An aspartate in a loop crowded with other aspartates sets the character of this site on inorganic pyrophosphatase from Agrobacterium fabrum. Facing it is a helical minibinder of 94 residues.

Here is the target: MRIDAISIGKNPPDDINVIVEVPVGGHPIKYEMDKDAGALIVDRFLYTPMTYPGNYGFVPHTLSDDGDPIDVLICNTRPLVPGCVINVRPIGVMIMEDDGGKDEKILAVPAPKLTQRYDKVHNYTDLPEITLKQIEHFFEHYKDLEPGKWVKMGGWQDVDVAKKLIVEAIERYKTQG

And here is the starting binder: SEEEEREFARRKGSLFREARAIAARNPDHRFRIEMRKALRFAYRRVRAEGGPETADAQFRRLVRLALALVRAYAARNGPEQTPEIERLLERLLR

Predicted structure:
Amino acid sequence: MRIDAISIGKNPPDDINVIVEVPVGGHPIKYEMDKDAGALIVDRFLYTPMTYPGNYGFVPHTLSDDGDPIDVLICNTRPLVPGCVINVRPIGVMIMEDDGGKDEKILAVPAPKLTQRYDKVHNYTDLPEITLKQIEHFFEHYKDLEPGKWVKMGGWQDVDVAKKLIVEAIERYKTQG
Amino acid sequence: SEEEEREFARRKGSLFREARAIAARNPDHRFRIEMRKALRFAYRRVRAEGGPETADAQFRRLVRLALALVRAYAARNGPEQTPEIERLLERLLR
């Protein structure tokens, strides 16, 4: 896969593409893209038997503060094939801290051209509260059995904050990328 | 200050680009991923620890931590893959 050939989307930050690394509900395996080779690598087998609560990946042509592309969790229920590209729209951002410092993950849903199922979901608060709690629970605990690793959840921010973070990452990619 | 933040960001960006270019020339997928992780972890730790310091002081702290992490990788996996990145980091500390 040529990651640099994959468009960020037609109308970022409202319309962005995500390259999927980890499928929802799959085996507890953390896949990670080798972004230089364009190949998906097994990063590790998770110590906990927990499965990702959404399809997880990154936005091409973005650069967060820490030097990686922006991470996205996609809140659909069907597992996506790792390495595929899906068009999404952001609905919020999850704030956390881990053993390495502050971290954020964009929350998104599939674009309306792919499904009408999420047409009434515009902000993370439009999802059921239990869905948000399950997502928080996963990220807080999925590394619990790994020595020295921990996660503390810092809550949610709305879609306007998520879009601002995406725009900042686009600009950073242009100047530092 | 805002000027110090911009200077730190500029030096960090340059470091990350050069280190990643070095790593990208290595055909070992695990090595490339682990070097990115080391740089990311060093950056995030330096930002989390914070404090009032110049851009130069903060950048040197970043480089020292990155070098320690790269050397830890070499201790666990053998020293043959890391010399060029280590030389870059050592040069930046002079």
């Amino acid at each position: 896969m040529r990651i640099d050939a994959i468009s960020i989307g037609k109308n970022p930050p409202d319309d962005i593409n995500v390259i999927v690394e980890v499928p929802v509900g799959g085996h507890p395996i953390k896949y990670e893209m080798d972004k230089d080779a364009g190949a998906l690598i097994v990063d590790r087998f998770l110590y906990t038997p927990m499965t990702y609560p959404g399809n997880y990946g990154f936005v091409p042509h973005t650069l967060s503060d820490d030097g990686d592309p922006i991470d996205v969790l996609i809140c659909n229920t069907r597992p996506l094939v790792p390495g595929c590209v899906i068009n999404v729209r952001p609905i919020g951002v999850m704030i956390m801290e881990d053993d390495g410092g502050k971290d954020e993950k964009i929350l998104a849903v599939p674009a309306p051209k792919l499904t009408q199922r999420y047409d009434k979901v515009h902000n993370y608060t439009d999802l059921p509260e239990i869905t948000l709690k399950q997502i928080e629970h996963f990220f807080e605990h999925y590394k619990d059995l790994e020595p020295g690793k921990w996660v503390k959840m810092g809550g949610w921010q709305d879609v306007d904050v998520a879009k601002k973070l995406i725009v900042e990452a686009i600009e950073r990619y242009k100047t530092q990328g | 200050s805002e000027e110090e933040e911009r200077e730190f960001a500029r030096r960090k960006g340059s470091l990350f680009r050069e280190a990643r270019a070095i790593a990208a020339r290595n055909p070992d997928h695990r090595f490339r991923i682990e070097m990115r992780k080391a740089l990311r972890f060093a950056y995030r730790r330096v930002r989390a620890e914070g404090g009032p310091e110049t851009a130069d002081a903060q950048f040197r702290r970043l480089v020292r931590l990155a070098l320690a992490l790269v050397r830890a990788y070499a201790a666990r996996n053998g020293p043959e893959q890391t010399p060029e990145i280590e030389r870059l980091l050592e040069r930046l500390l002079r």

Every structure and binding effect I describe is computed, not measured.

That aspartate is target Asp66, and Arg40, Tyr43 and Arg44 of the binder's second helix all lean against it. Each candidate mutates the binder and is compared with the working design, the best so far.

We begin with Phe16 to Val and Arg45 to Tyr, and predicted affinity decreases sharply. On the first helix, phenylalanine rests against target Gly67, a contact valine loses. Tyrosine keeps a backbone hydrogen bond to target Gly100 but no longer packs there. Glycine leaves backbone exposed, and covering it may matter.

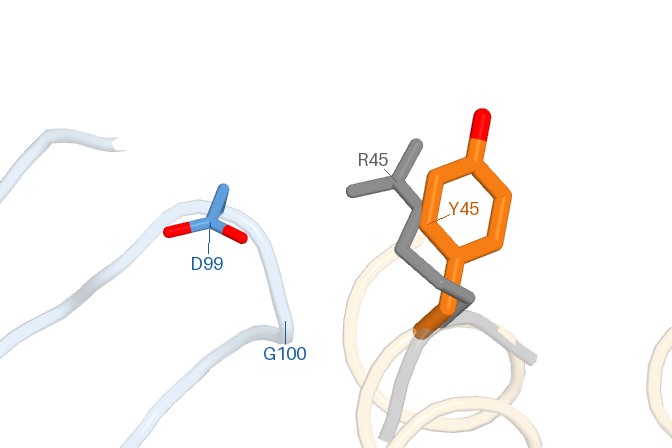
Arg45 to Tyr beside target Asp99 and Gly100, with the old side chain gray, the new one orange and target residues blue. These views use one predicted model apiece and draw its polar contacts as dashes; the text goes by what most predictions agree on, which may be fewer bonds.

Ala24 to Arg, Lys37 to Asn and Arg44 to His together are predicted to diminish binding. The new arginine touches target Asp36, as alanine did. Asparagine gives up salt bridges to target Glu32 and Asp43, and histidine the bridge to Asp98. Losing charge pairs on so acidic a surface is a plausible cause.

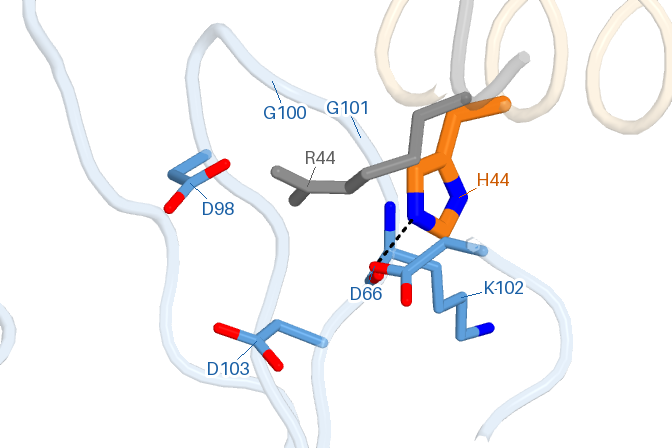
Arg44 to His among target Asp66, Asp98 and Lys102.

Pair Phe16 to Lys with Arg44 to His, and predicted affinity decreases steeply. Lysine still reaches target Gly67. Histidine, short and mostly neutral, hydrogen bonds to target Asp66 but loses the Asp98 bridge and the bonds to the backbone of Gly101 and Lys102. We cannot separate the mutations' effects.

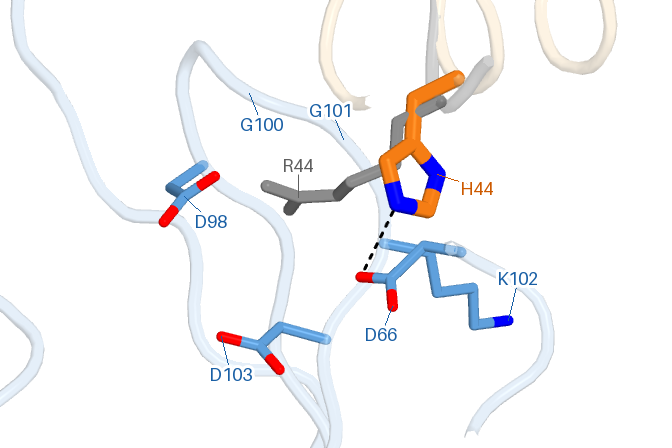
Arg44 to His with target Asp66, Asp98, Gly101 and Lys102.

Phe41 to Gln with Arg44 to Lys is predicted to diminish binding. Glutamine only grazes target Gly100, where the ring lay. Lysine bridges target Asp66 and Asp98 but, like histidine, misses the Gly101 hydrogen bond. Arginine's branched tip may offer something beyond charge.

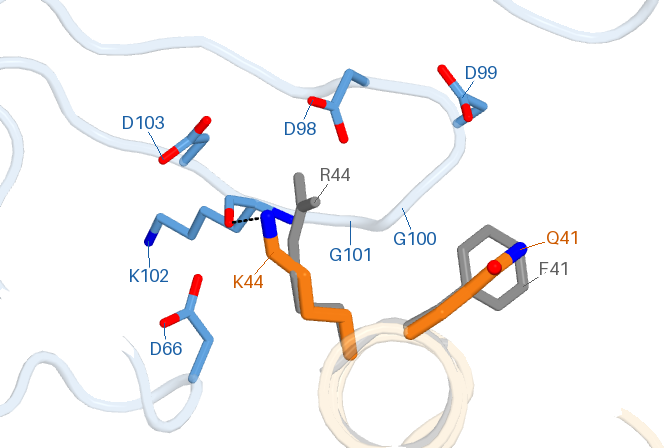
Arg44 to Lys and Phe41 to Gln near target Asp66, Asp98 and Gly100.

With Arg32 to His and Arg45 to Tyr, predicted affinity decreases. Histidine trades a salt bridge to target Asp34 for a hydrogen bond and leaves Asp36, while tyrosine hardly meets target Gly100. Either loss could loosen the second helix's hold.

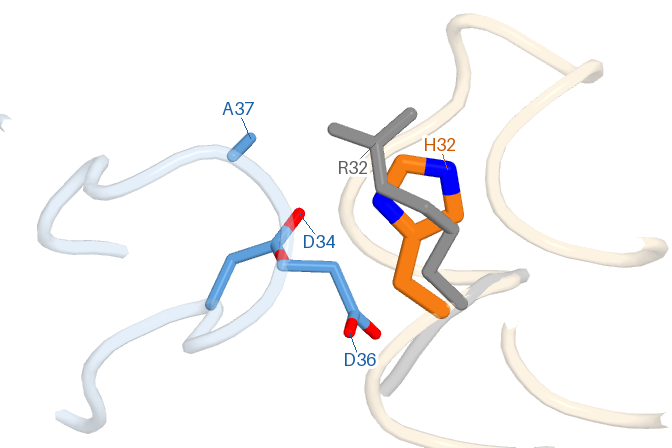
Arg32 to His beside target Asp34 and Asp36.

Next come Ala24 to Arg and Arg40 to His, which are predicted to diminish binding greatly. The new arginine gains a salt bridge to target Asp36. Histidine hydrogen bonds to target Asp66 and Asp68, but the bridges to them and to Asp103 disappear. I infer that this acidic cluster prefers a full positive charge.

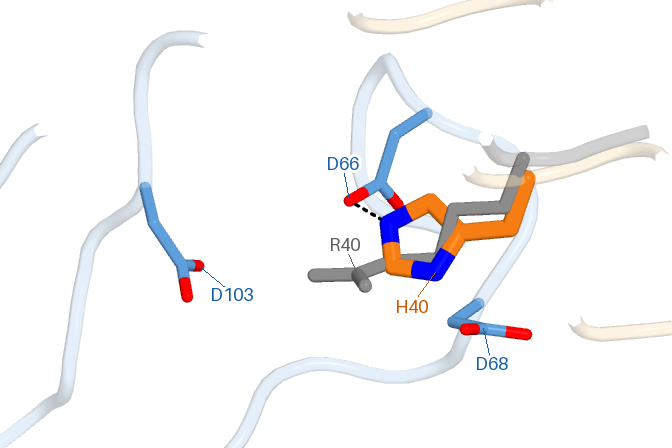
Arg40 to His facing target Asp66, Asp68 and Asp103.

Combine Ala24 to Arg, Ile33 to Asp and Tyr43 to Arg, and predicted affinity decreases markedly. The binder takes a different pose, its new arginines pairing with target Glu32 and Asp65 and its aspartate with target Lys149. Isoleucine had nestled against target Asp34 and Ile41. An acid suits neither neighbor, which might explain the move.

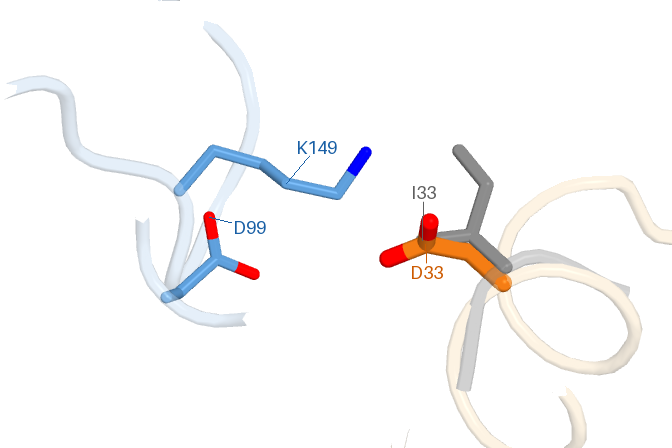
Ile33 to Asp near target Asp99 and Lys149, with the old binder overlaid on the new pose.

Ala23 to Leu with His29 to Phe leaves predicted affinity about the same. Neither residue at binder position 23 has a lasting target contact. Phenylalanine loses histidine's hydrogen bond to target Asp34 but still lies against Asp34 and Ile41, so a ring may suffice. The starting binder remains our working design.

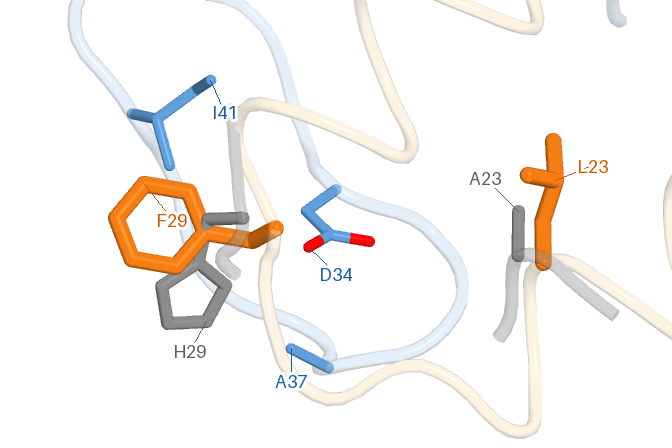
His29 to Phe and Ala23 to Leu, with target Asp34, Ala37 and Ile41.

Ala9 to Arg, His29 to Phe and Arg76 to Glu are predicted to boost binding slightly. Where alanine only brushed target Gln176, arginine bridges to target Asp65, though close to the like charge of target Arg172. Phenylalanine keeps histidine's packing, and position 76, on the third helix, has no stable target contact. The new bridge may account for the gain. This becomes the working design.

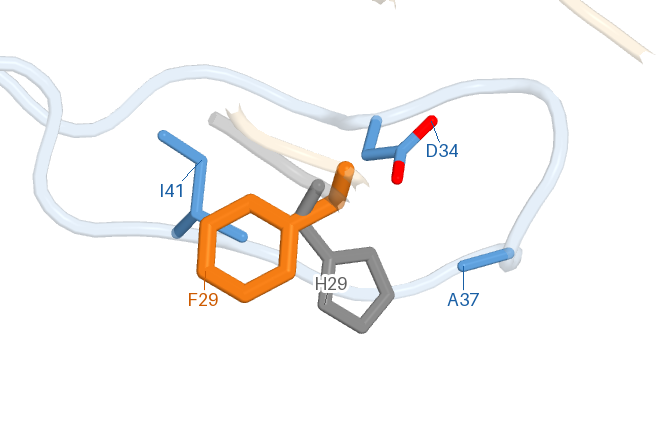
His29 to Phe against target Asp34 and Ile41.

Now take Gly13 to Phe and Tyr43 to Phe: predicted affinity increases. Glycine scarcely reached target Gln176, whereas the new ring on the first helix settles against target Leu63, Asp65, Arg172 and Gln176. At binder position 43, removing the hydroxyl costs a hydrogen bond to target Asp65 but preserves packing with Asp65 and Asp66. Filling the space at position 13 seems the likelier benefit, though neither mutation is tested alone. Both carry forward.

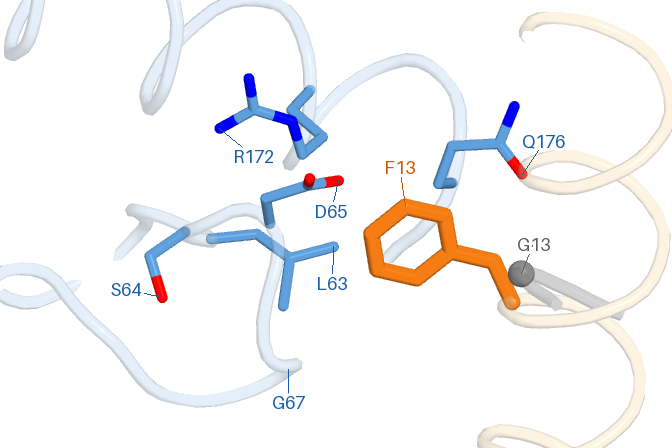
Gly13 to Phe among target Leu63, Asp65, Arg172 and Gln176.

Phe16 to Trp with Phe41 to Arg is predicted to diminish binding. Tryptophan covers target Asp66 as well as Gly67, but arginine abandons target Gly100 and approaches the positive charge of target Lys149. Binder Lys37 and Arg40 also lose bridges to target Glu32 and Asp66, respectively.

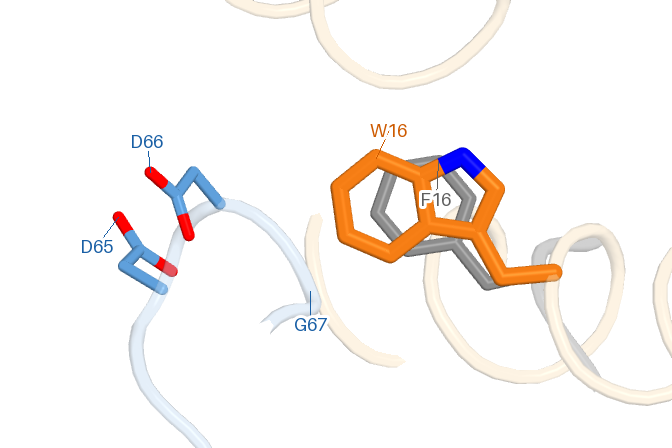
Phe16 to Trp over target Asp66 and Gly67.

For Phe16 to Trp, Ile33 to Leu and Phe41 to Arg, predicted affinity again decreases. Tryptophan sits as in the previous candidate, and leucine touches target Glu32 and Asp43 instead of Ile41. Arginine now bridges to target Asp99, so repulsion cannot explain both results. The ring's lost contact with target Gly100, or the same broken bridges from binder Lys37 and Arg40, could.

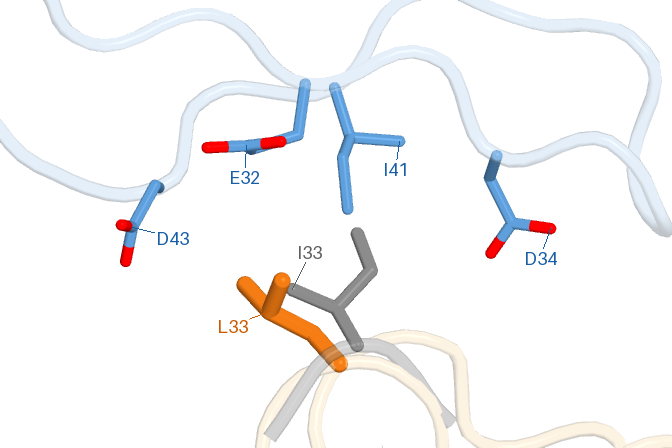
Ile33 to Leu near target Glu32, Ile41 and Asp43.

Arg9 to Ala and Phe29 to His, both reversions, are predicted to boost binding slightly. Alanine gives up the bridge to target Asp65, while histidine touches target Asp34 and Ile41, where phenylalanine had come to touch only Ile41. These contacts do not clearly explain the gain, but the bridge appears dispensable here. The working design takes both reversions.

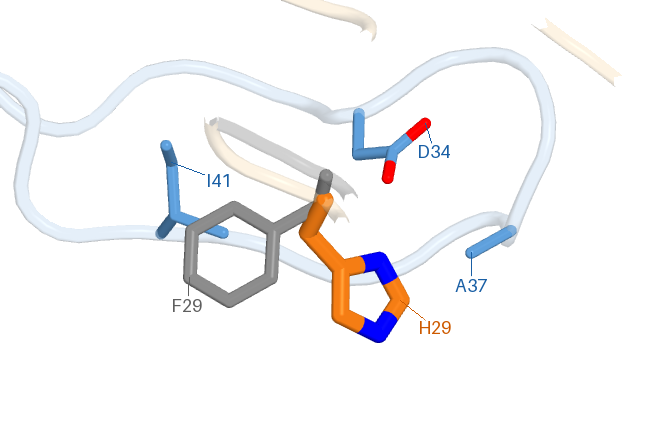
Phe29 to His beside target Asp34 and Ile41.

With Phe13 to Arg and Arg30 to Phe, predicted affinity decreases sharply. Of the ring's target partners, the new arginine retains only Gln176. At binder position 30, phenylalanine meets target Ile41 but forfeits the Asp43 salt bridge and the hydrogen bonds to the backbone of Val42 and Asp43. Both losses may contribute.

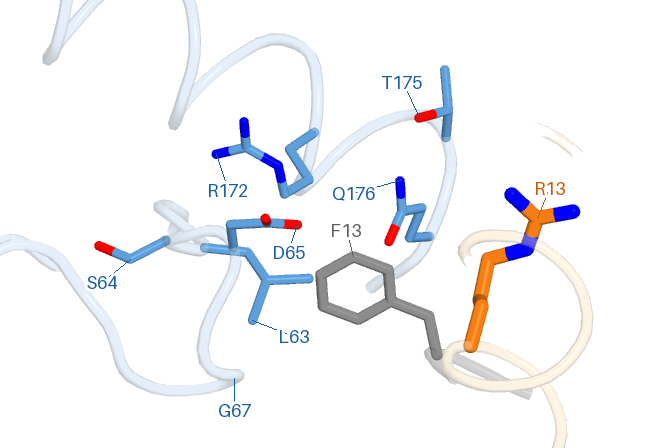
Phe13 to Arg among target Leu63, Asp65, Arg172 and Gln176.

Arg30 to Asn with Arg45 to His leaves predicted affinity essentially unchanged. Asparagine keeps only the bond to target Val42's backbone. Histidine loses the bond to target Asp99's backbone and just skims Gly100. Neither arginine looks essential, although a new bridge from binder Arg20 to target Asp36 may compensate. These mutations are not kept.

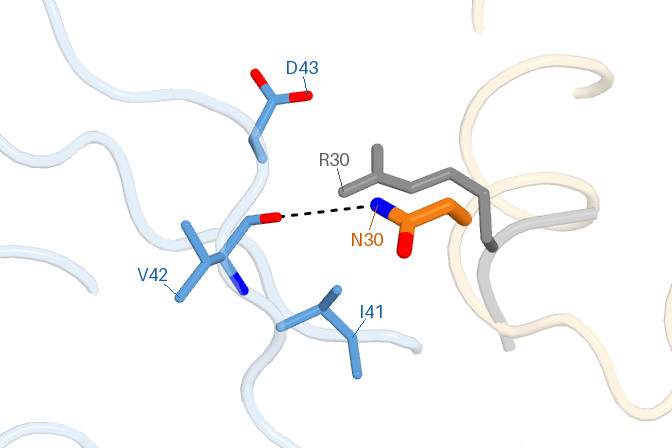
Arg30 to Asn beside target Val42 and Asp43.

The best design overall therefore carries Gly13 to Phe, Tyr43 to Phe and Arg76 to Glu. Its predicted affinity is far above the start's, and its interface is modelled with confidence.

Here is its sequence: SEEEEREFARRKFSLFREARAIAARNPDHRFRIEMRKALRFAFRRVRAEGGPETADAQFRRLVRLALALVRAYAAENGPEQTPEIERLLERLLR

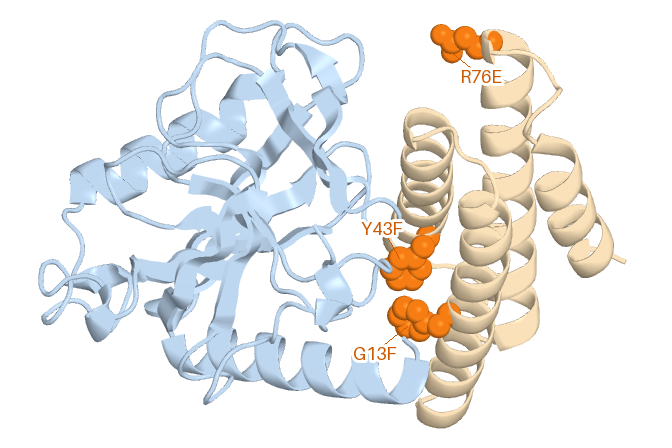
The final complex, with the target pale blue, the binder pale orange and side chains that differ from the start as orange spheres.

So what does this target want? Bearing in mind that the mutations come in groups, the predictions favor long, positive side chains along the binder's second helix: Arg32 for target Asp34, Lys37 for target Glu32 and Asp43, and Arg40 and Arg44 for the target's acidic loops around Asp66 and Asp98.

They also favor well-placed packing. That means phenylalanine at binder position 13 beside target Leu63, at 16 and 41 over the target's loop glycines, and at 43 against target Asp65 and Asp66. Binder Ile33 and a ring at position 29 cover target Ile41, while binder positions 30 and 45 tolerate some change.

What they disfavor is shortening or neutralizing those key basic side chains, putting an acid at position 33, or trading the packing rings for charges, even positive ones on a surface this acidic.